# Interface swaps in an antibody Fv against RNA polymerase subunit delta

The target is the HTH HARE-type domain of the probable DNA-directed RNA polymerase subunit delta from Limosilactobacillus reuteri subsp. reuteri.

Target sequence: LSMIEVAHAILAHHGKAMAFVDLTNEVQQYLGKSDEEIRERLAQFYTDLNVDGSFISLGDNTWGLRAW

Starting Fv, numbered sequentially along each chain: VH: QVQLVQSGAEVKKPGASVKVSCKGSGYTNLYYMTHWVRQAPGQRLEWIGEILEANGLTKYNQKFKGRVTLTVDISASTAYMELSSLRSEDTAVYYCARTDIFADYDTGIKIWGQGTLVTVSS VL: DVVMTQSPLSLPVTPGEPASISCRSSQSLLHKNGVTSLNWYLQKPGQSPQLLIYGVSNRASGVPDRFSGSGSGTDFTLKISRVEAEDVGVYYCMQEDVNQYTFGQGTKVEIK

All structures and outcomes here are computed, by predicting and comparing complexes, and none is measured.

## Round 1: heavy-chain N55H

Heavy-chain N55H likely disfavors complex formation, and strongly. This CDR-H2 asparagine hydrogen-bonds to T47 on a target helix. The bulkier histidine may not fit there, but the variant cannot be placed reliably on the target, so that remains a guess. The starting Fv stays as the parent sequence.

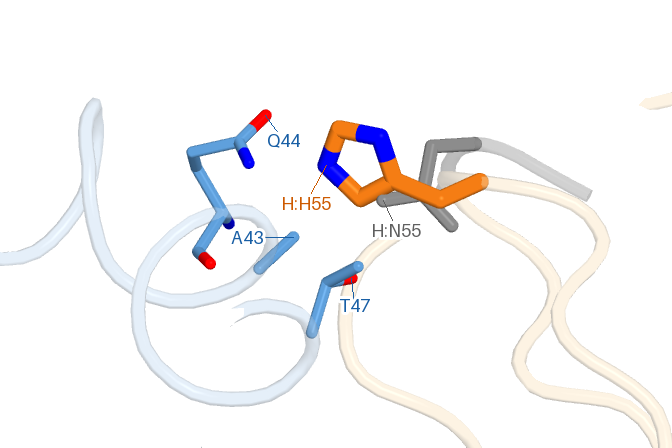
Heavy-chain N55H near target A43, Q44 and T47, with the old side chain gray, the new one orange and target residues blue. In every panel, a dashed line is a polar contact in that particular model; the discussion ignores those that don't recur across predictions.

## Round 2: heavy-chain Y31E + light-chain H31V

On trying heavy-chain Y31E + light-chain H31V, we see modelled binding rise. In CDR-H1, tyrosine lies against target R39 and L42 and hydrogen-bonds to the R39 backbone; glutamate instead forms a salt bridge with that arginine. In CDR-L1, valine keeps the histidine's contact with target L58. Charge pairing or a better hydrophobic match could each be responsible, and both swaps carry forward.

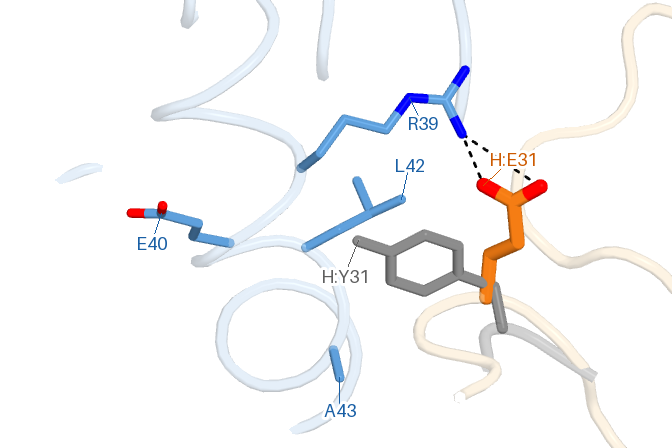
Heavy-chain Y31E beside target R39, E40, L42 and A43.

## Round 3: heavy-chain F102E + T107R

With heavy-chain F102E + T107R, predicted affinity falls. The CDR-H3 phenylalanine covers target F20, V21, T24, R39 and L42. Glutamate pairs with R39 but gives up F20 and T24, while the new arginine reaches target A19 and the D60 backbone. A charge on this largely hydrophobic patch may cost more than those contacts return. Neither swap is kept.

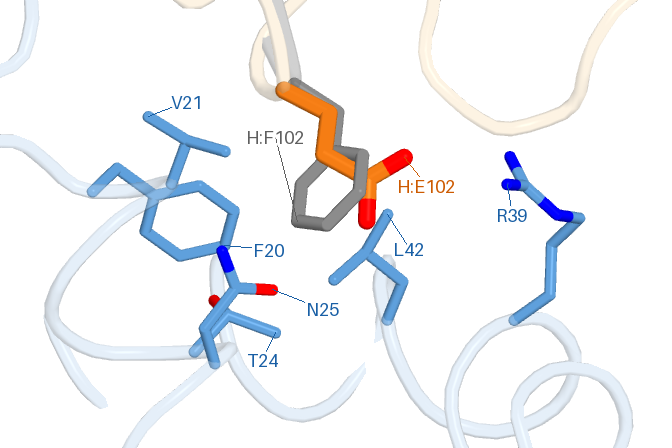
Heavy-chain F102E among target F20, V21, T24, R39 and L42.

## Round 4: heavy-chain F102L + Y105K

Once heavy-chain F102L + Y105K is in place, binding is expected to increase over the parent sequence. Leucine retains the hydrophobic partners, target F20, V21 and L42. Lysine loses the tyrosine's hydrogen bond to target D22 and finds no lasting partner, while light-chain E96 gains one to the target D60 backbone. These contacts do not clearly explain the gain. Both swaps carry forward.

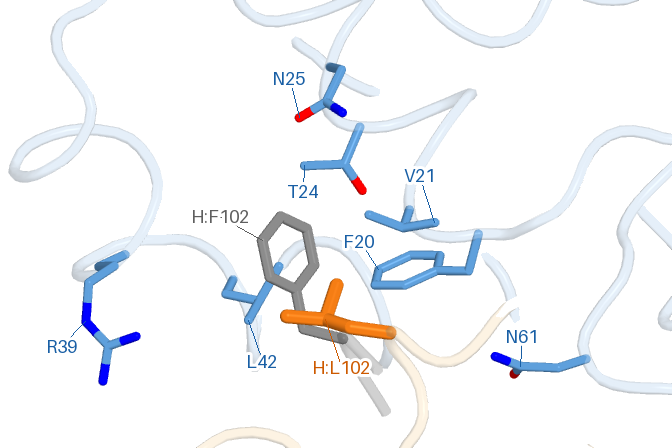
Heavy-chain F102L among target F20, V21, T24, R39 and L42.

## Round 5: heavy-chain L57F

Heavy-chain L57F improves predicted affinity. The CDR-H2 leucine touches target Y46, T47 and N50, and phenylalanine shifts that coverage to T47, N50 and V51. Heavy-chain L52 takes over target Y46, heavy-chain K59 hydrogen-bonds to target N50, and heavy-chain L30 meets target R39. The broad ring seems to seat the loop better along this helix, and it joins the parent sequence.

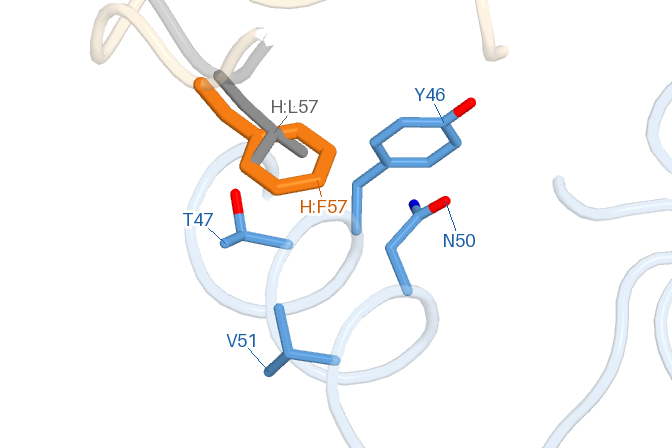
Heavy-chain L57F alongside target Y46, T47, N50 and V51.

## Round 6: light-chain N33Y + Y54L

In the presence of light-chain N33Y + Y54L, modelled binding appears essentially unaffected. The asparagine touches target W68 and shares a backbone hydrogen bond with target A17; tyrosine spreads over target I56, L58, R66 and W68. The framework leucine rests against target D60. However, light-chain V31 and V35 lose their hold on target L58, so gains and losses may cancel. The parent sequence stands.

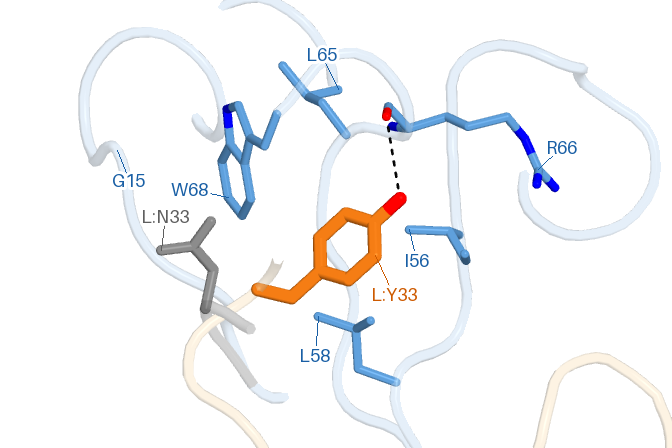
Light-chain N33Y near target I56, L58, R66 and W68.

## Round 7: heavy-chain L102F

Heavy-chain L102F likely leaves complex formation about the same. The restored ring adds target T24 and R39 to the leucine's contacts, while heavy-chain L30, L52 and N55 lose interactions. Either hydrophobic residue seems to serve, which hints that heavy-chain Y105K mattered in round 4, although the background has since changed. Leucine stays.

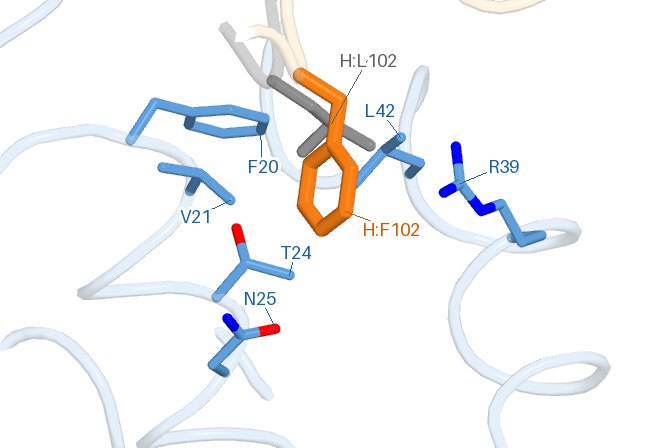
Heavy-chain L102F among target F20, V21, T24, R39 and L42.

## Round 8: heavy-chain F57D + light-chain N39K

When heavy-chain F57D + light-chain N39K is tried, modelled binding drops sharply. Aspartate hydrogen-bonds to target T47 but abandons the ring's contacts with N50 and V51. Lysine turns a glancing contact with target D60 into a salt bridge. Lost aromatic packing would fit round 5, though confining a lysine at the interface could also be costly. Both are dropped.

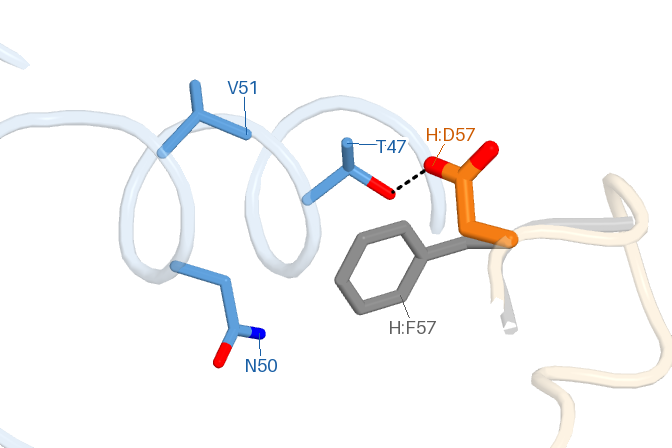
Heavy-chain F57D beside target T47, N50 and V51.

## Round 9: heavy-chain M33I + light-chain G34V

With heavy-chain M33I + light-chain G34V, predicted affinity stays about where it was. Isoleucine meets target Y46 as methionine does, and valine reaches target L58 and W68 where glycine hardly engages the surface. Losses elsewhere, including heavy-chain L102 against target V21, may offset that added packing. Neither swap is kept.

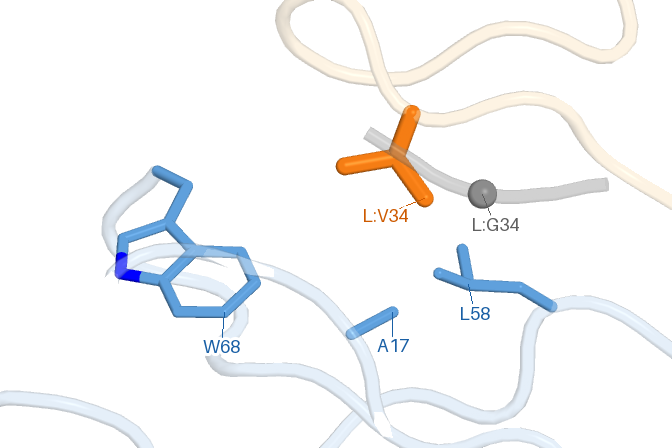
Light-chain G34V near target A17, L58 and W68.

## Round 10: heavy-chain K59A

For the heavy-chain K59A variant, binding is expected to stay level with the parent sequence. Lysine lies against target N50 and hydrogen-bonds to it, whereas alanine makes no persistent contact. The bond therefore looks dispensable, although rearranged CDR-H3 backbone bonds to target N61 may compensate. Lysine remains.

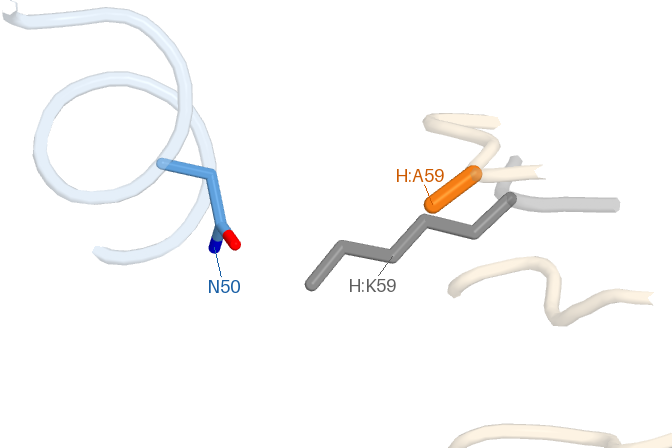
Heavy-chain K59A next to target N50.

## Round 11: heavy-chain T107K + light-chain K32V

Heavy-chain T107K + light-chain K32V slightly weakens predicted affinity. The new lysine touches target D60 as threonine does, without forming a salt bridge. Valine contacts target A17, L58 and W68 where the old lysine only grazes L58, but light-chain V31 loses that same leucine. Packing seems to be redistributed more than improved, and the parent sequence stands.

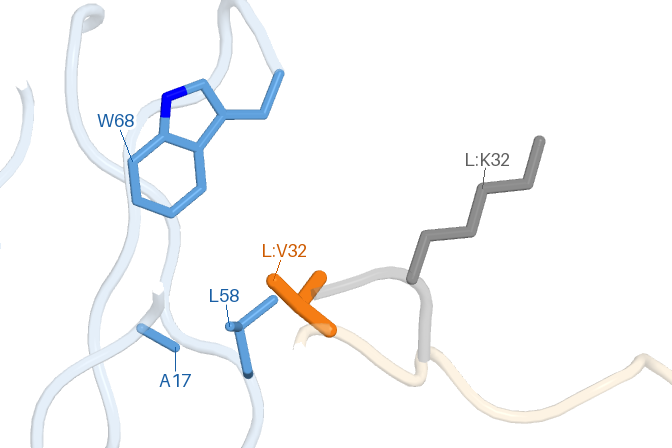
Light-chain K32V near target A17, L58 and W68.

## Round 12: heavy-chain E53Q + light-chain V35F

In the presence of heavy-chain E53Q + light-chain V35F, modelled binding appears diminished. Neither heavy-chain residue engages the target consistently. The valine shares a backbone hydrogen bond with target L58; phenylalanine covers target L58, G59, D60 and T62 without it, and light-chain N33 loses its backbone bond to target A17. The ring may displace CDR-L1, though an indirect effect of the lost charge is also possible. Both are dropped.

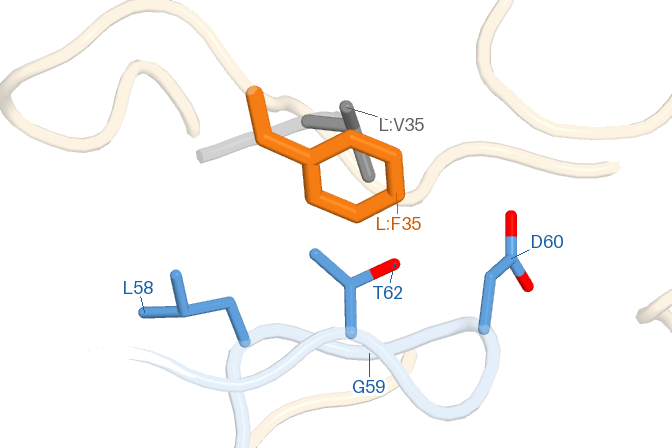
Light-chain V35F against target L58, G59, D60 and T62.

## Round 13: light-chain V31W + S37H

Light-chain V31W + S37H likely disfavors complex formation. Tryptophan adds target I56 to the valine's L58 contact. Histidine keeps the serine's hydrogen bond to target D60 and adds others to T62 and the G59 backbone. Yet light-chain N33 and heavy-chain N55 lose their bonds to the target backbone, suggesting that the extra bulk shifts the whole Fv. Neither swap is kept.

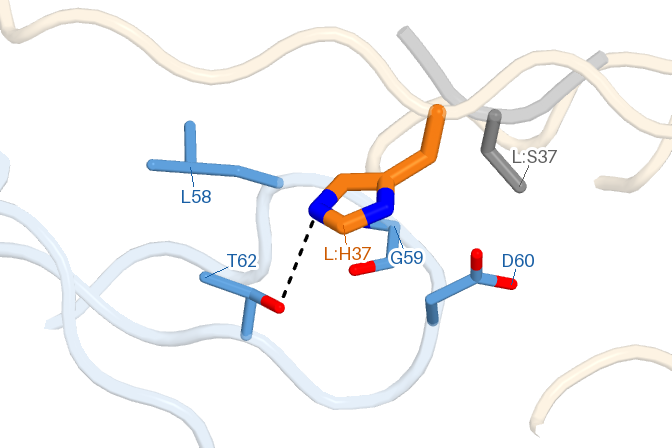
Light-chain S37H against target L58, G59, D60 and T62.

## Round 14: light-chain V31K

On trying light-chain V31K, we see modelled binding drop. Lysine still touches target L58, but the backbone hydrogen bonds from light-chain N33 to target A17 and from light-chain V35 to target L58 disappear. A compact, uncharged side chain probably seats CDR-L1 better against this leucine. Valine stays.

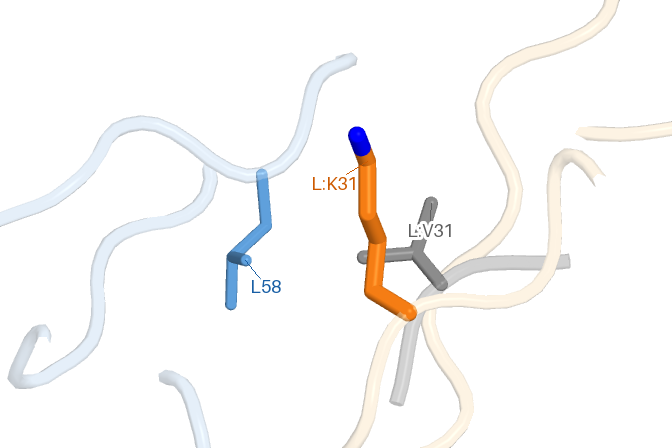
Light-chain V31K next to target L58.

## Round 15: heavy-chain E31D + light-chain N33D

With heavy-chain E31D + light-chain N33D, predicted affinity holds roughly steady. In this parent sequence the glutamate merely brushes target L42, and the shorter aspartate restores the salt bridge to target R39. The light-chain aspartate still bonds to the target A17 backbone but trades W68 for K16. Lost packing, including light-chain V31 on target L58, may balance the bridge. The parent sequence stands.

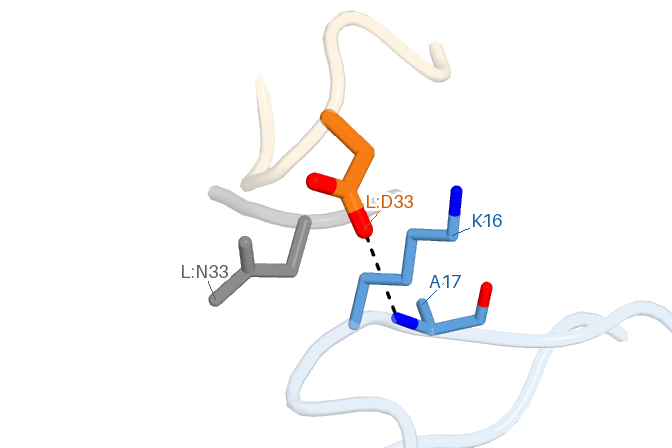
Light-chain N33D near target K16 and A17, with the old binder laid onto the new pose.

## Round 16: heavy-chain E31D + light-chain V98I

Once heavy-chain E31D + light-chain V98I is introduced, binding is expected to decrease relative to the parent sequence. Aspartate again pairs with target R39, and the CDR-L3 isoleucine extends the valine's contact from target I56 to S57. Meanwhile heavy-chain L30, L52 and N55 lose interactions on the target's helical face. Round 15 casts some suspicion on isoleucine, but neither round isolates a swap. Both are dropped.

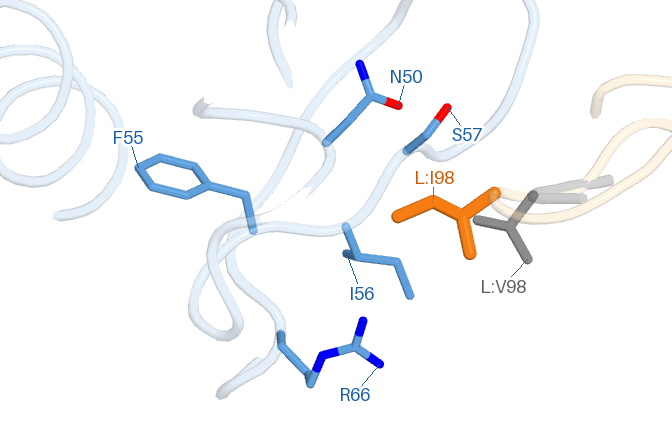
Light-chain V98I near target N50, I56, S57 and R66.

## Round 17: light-chain D97F + V98N

Light-chain D97F + V98N improves predicted affinity. The aspartate has no stable partner, whereas phenylalanine lies across target I56 and L58. Asparagine preserves the valine's contact with target I56, pairs backbone to backbone with S57 and hydrogen-bonds to R66. Hydrophobic cover and polar pairing along this strand plausibly outweigh the lost bond between light-chain V35 and target L58. Both swaps carry forward and share the credit.

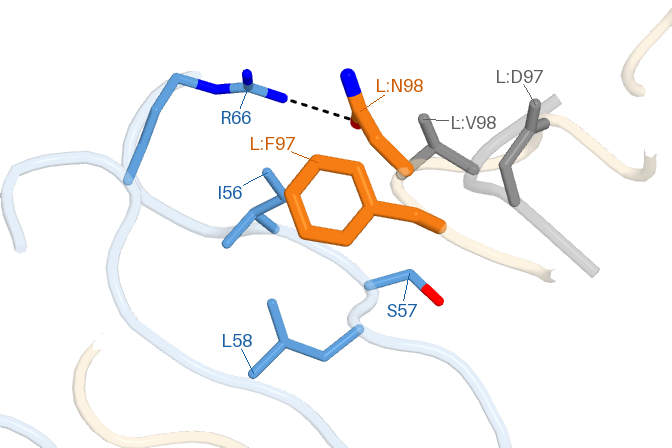
Light-chain D97F + V98N alongside target I56, S57, L58 and R66.

## Round 18: heavy-chain A103N + light-chain N98D

In the presence of heavy-chain A103N + light-chain N98D, modelled binding appears greatly diminished. The alanine's backbone bond to target N61 is lost, and its replacement only skims target V21 and L42. Aspartate keeps the strand contacts and forms a salt bridge with target R66, but heavy-chain L30, L52 and N55 lose interactions. A disturbed CDR-H3 or the cost of desolvating the carboxylate could be responsible. Neither swap is kept.

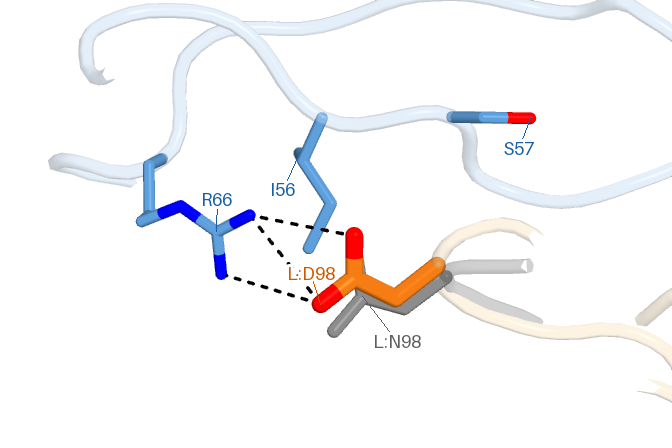
Light-chain N98D beside target I56, S57 and R66.

## Round 19: light-chain N99Q

Light-chain N99Q likely leaves complex formation much as it is. Asparagine scarcely reaches target N50 and S57, while the longer glutamine rests on S57 and hydrogen-bonds to target Y46 and N50. Heavy-chain K59 loses its own bond to target N50, so one polar partner may simply replace another. Asparagine stays.

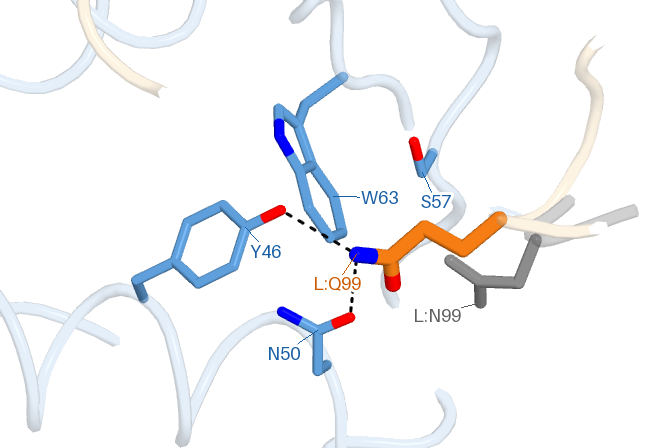
Light-chain N99Q near target Y46, N50, S57 and W63.

## The resulting design and what the target favors

The best design in the series is the round 17 variant, predicted to bind far better than the start. It carries heavy-chain Y31E + L57F + F102L + Y105K and light-chain H31V + D97F + V98N.

Final sequence: VH: QVQLVQSGAEVKKPGASVKVSCKGSGYTNLEYMTHWVRQAPGQRLEWIGEILEANGFTKYNQKFKGRVTLTVDISASTAYMELSSLRSEDTAVYYCARTDILADKDTGIKIWGQGTLVTVSS VL: DVVMTQSPLSLPVTPGEPASISCRSSQSLLVKNGVTSLNWYLQKPGQSPQLLIYGVSNRASGVPDRFSGSGSGTDFTLKISRVEAEDVGVYYCMQEFNNQYTFGQGTKVEIK

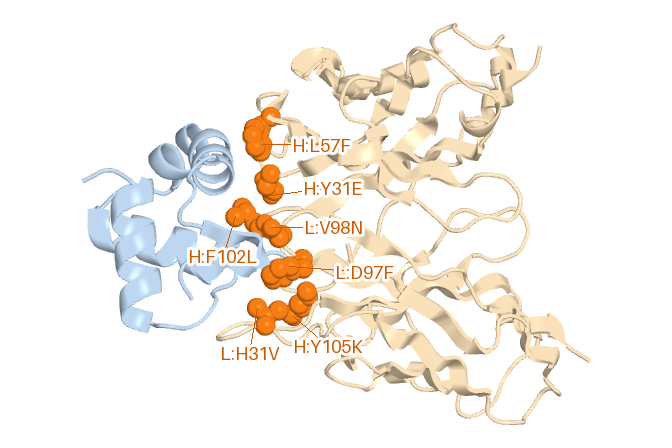
The whole final complex, with the target pale blue, the binder pale orange and side chains that differ from the start as orange spheres.

On the target's helical face, the predictions favor hydrophobic cover: an aromatic ring at heavy-chain 57 over target T47, N50 and V51, and leucine or phenylalanine at heavy-chain 102 against target F20, V21 and L42. Heavy-chain M33, L52 and I101 surround target Y46. The favored design also keeps heavy-chain N55 bonded to target A43 and T47, and the CDR-H3 backbone bonded to target N61, while heavy-chain K59 appears optional.

Along the target strand from I56 to L58, they favor light-chain F97 and N98 together, with a compact valine at light-chain 31. Small residues at light-chain 35 and 37 suit the adjoining target turn around G59 and D60.

The predictions argue against histidine at heavy-chain 55 and lysine at light-chain 31. Less certainly, because the swaps come in pairs, they disfavor acids at heavy-chain 57 or 102 or light-chain 98, asparagine at heavy-chain 103, and bulky rings at light-chain 31, 35 or 37. A new salt bridge or a wider footprint often brings no predicted benefit when existing packing and backbone hydrogen bonds give way elsewhere.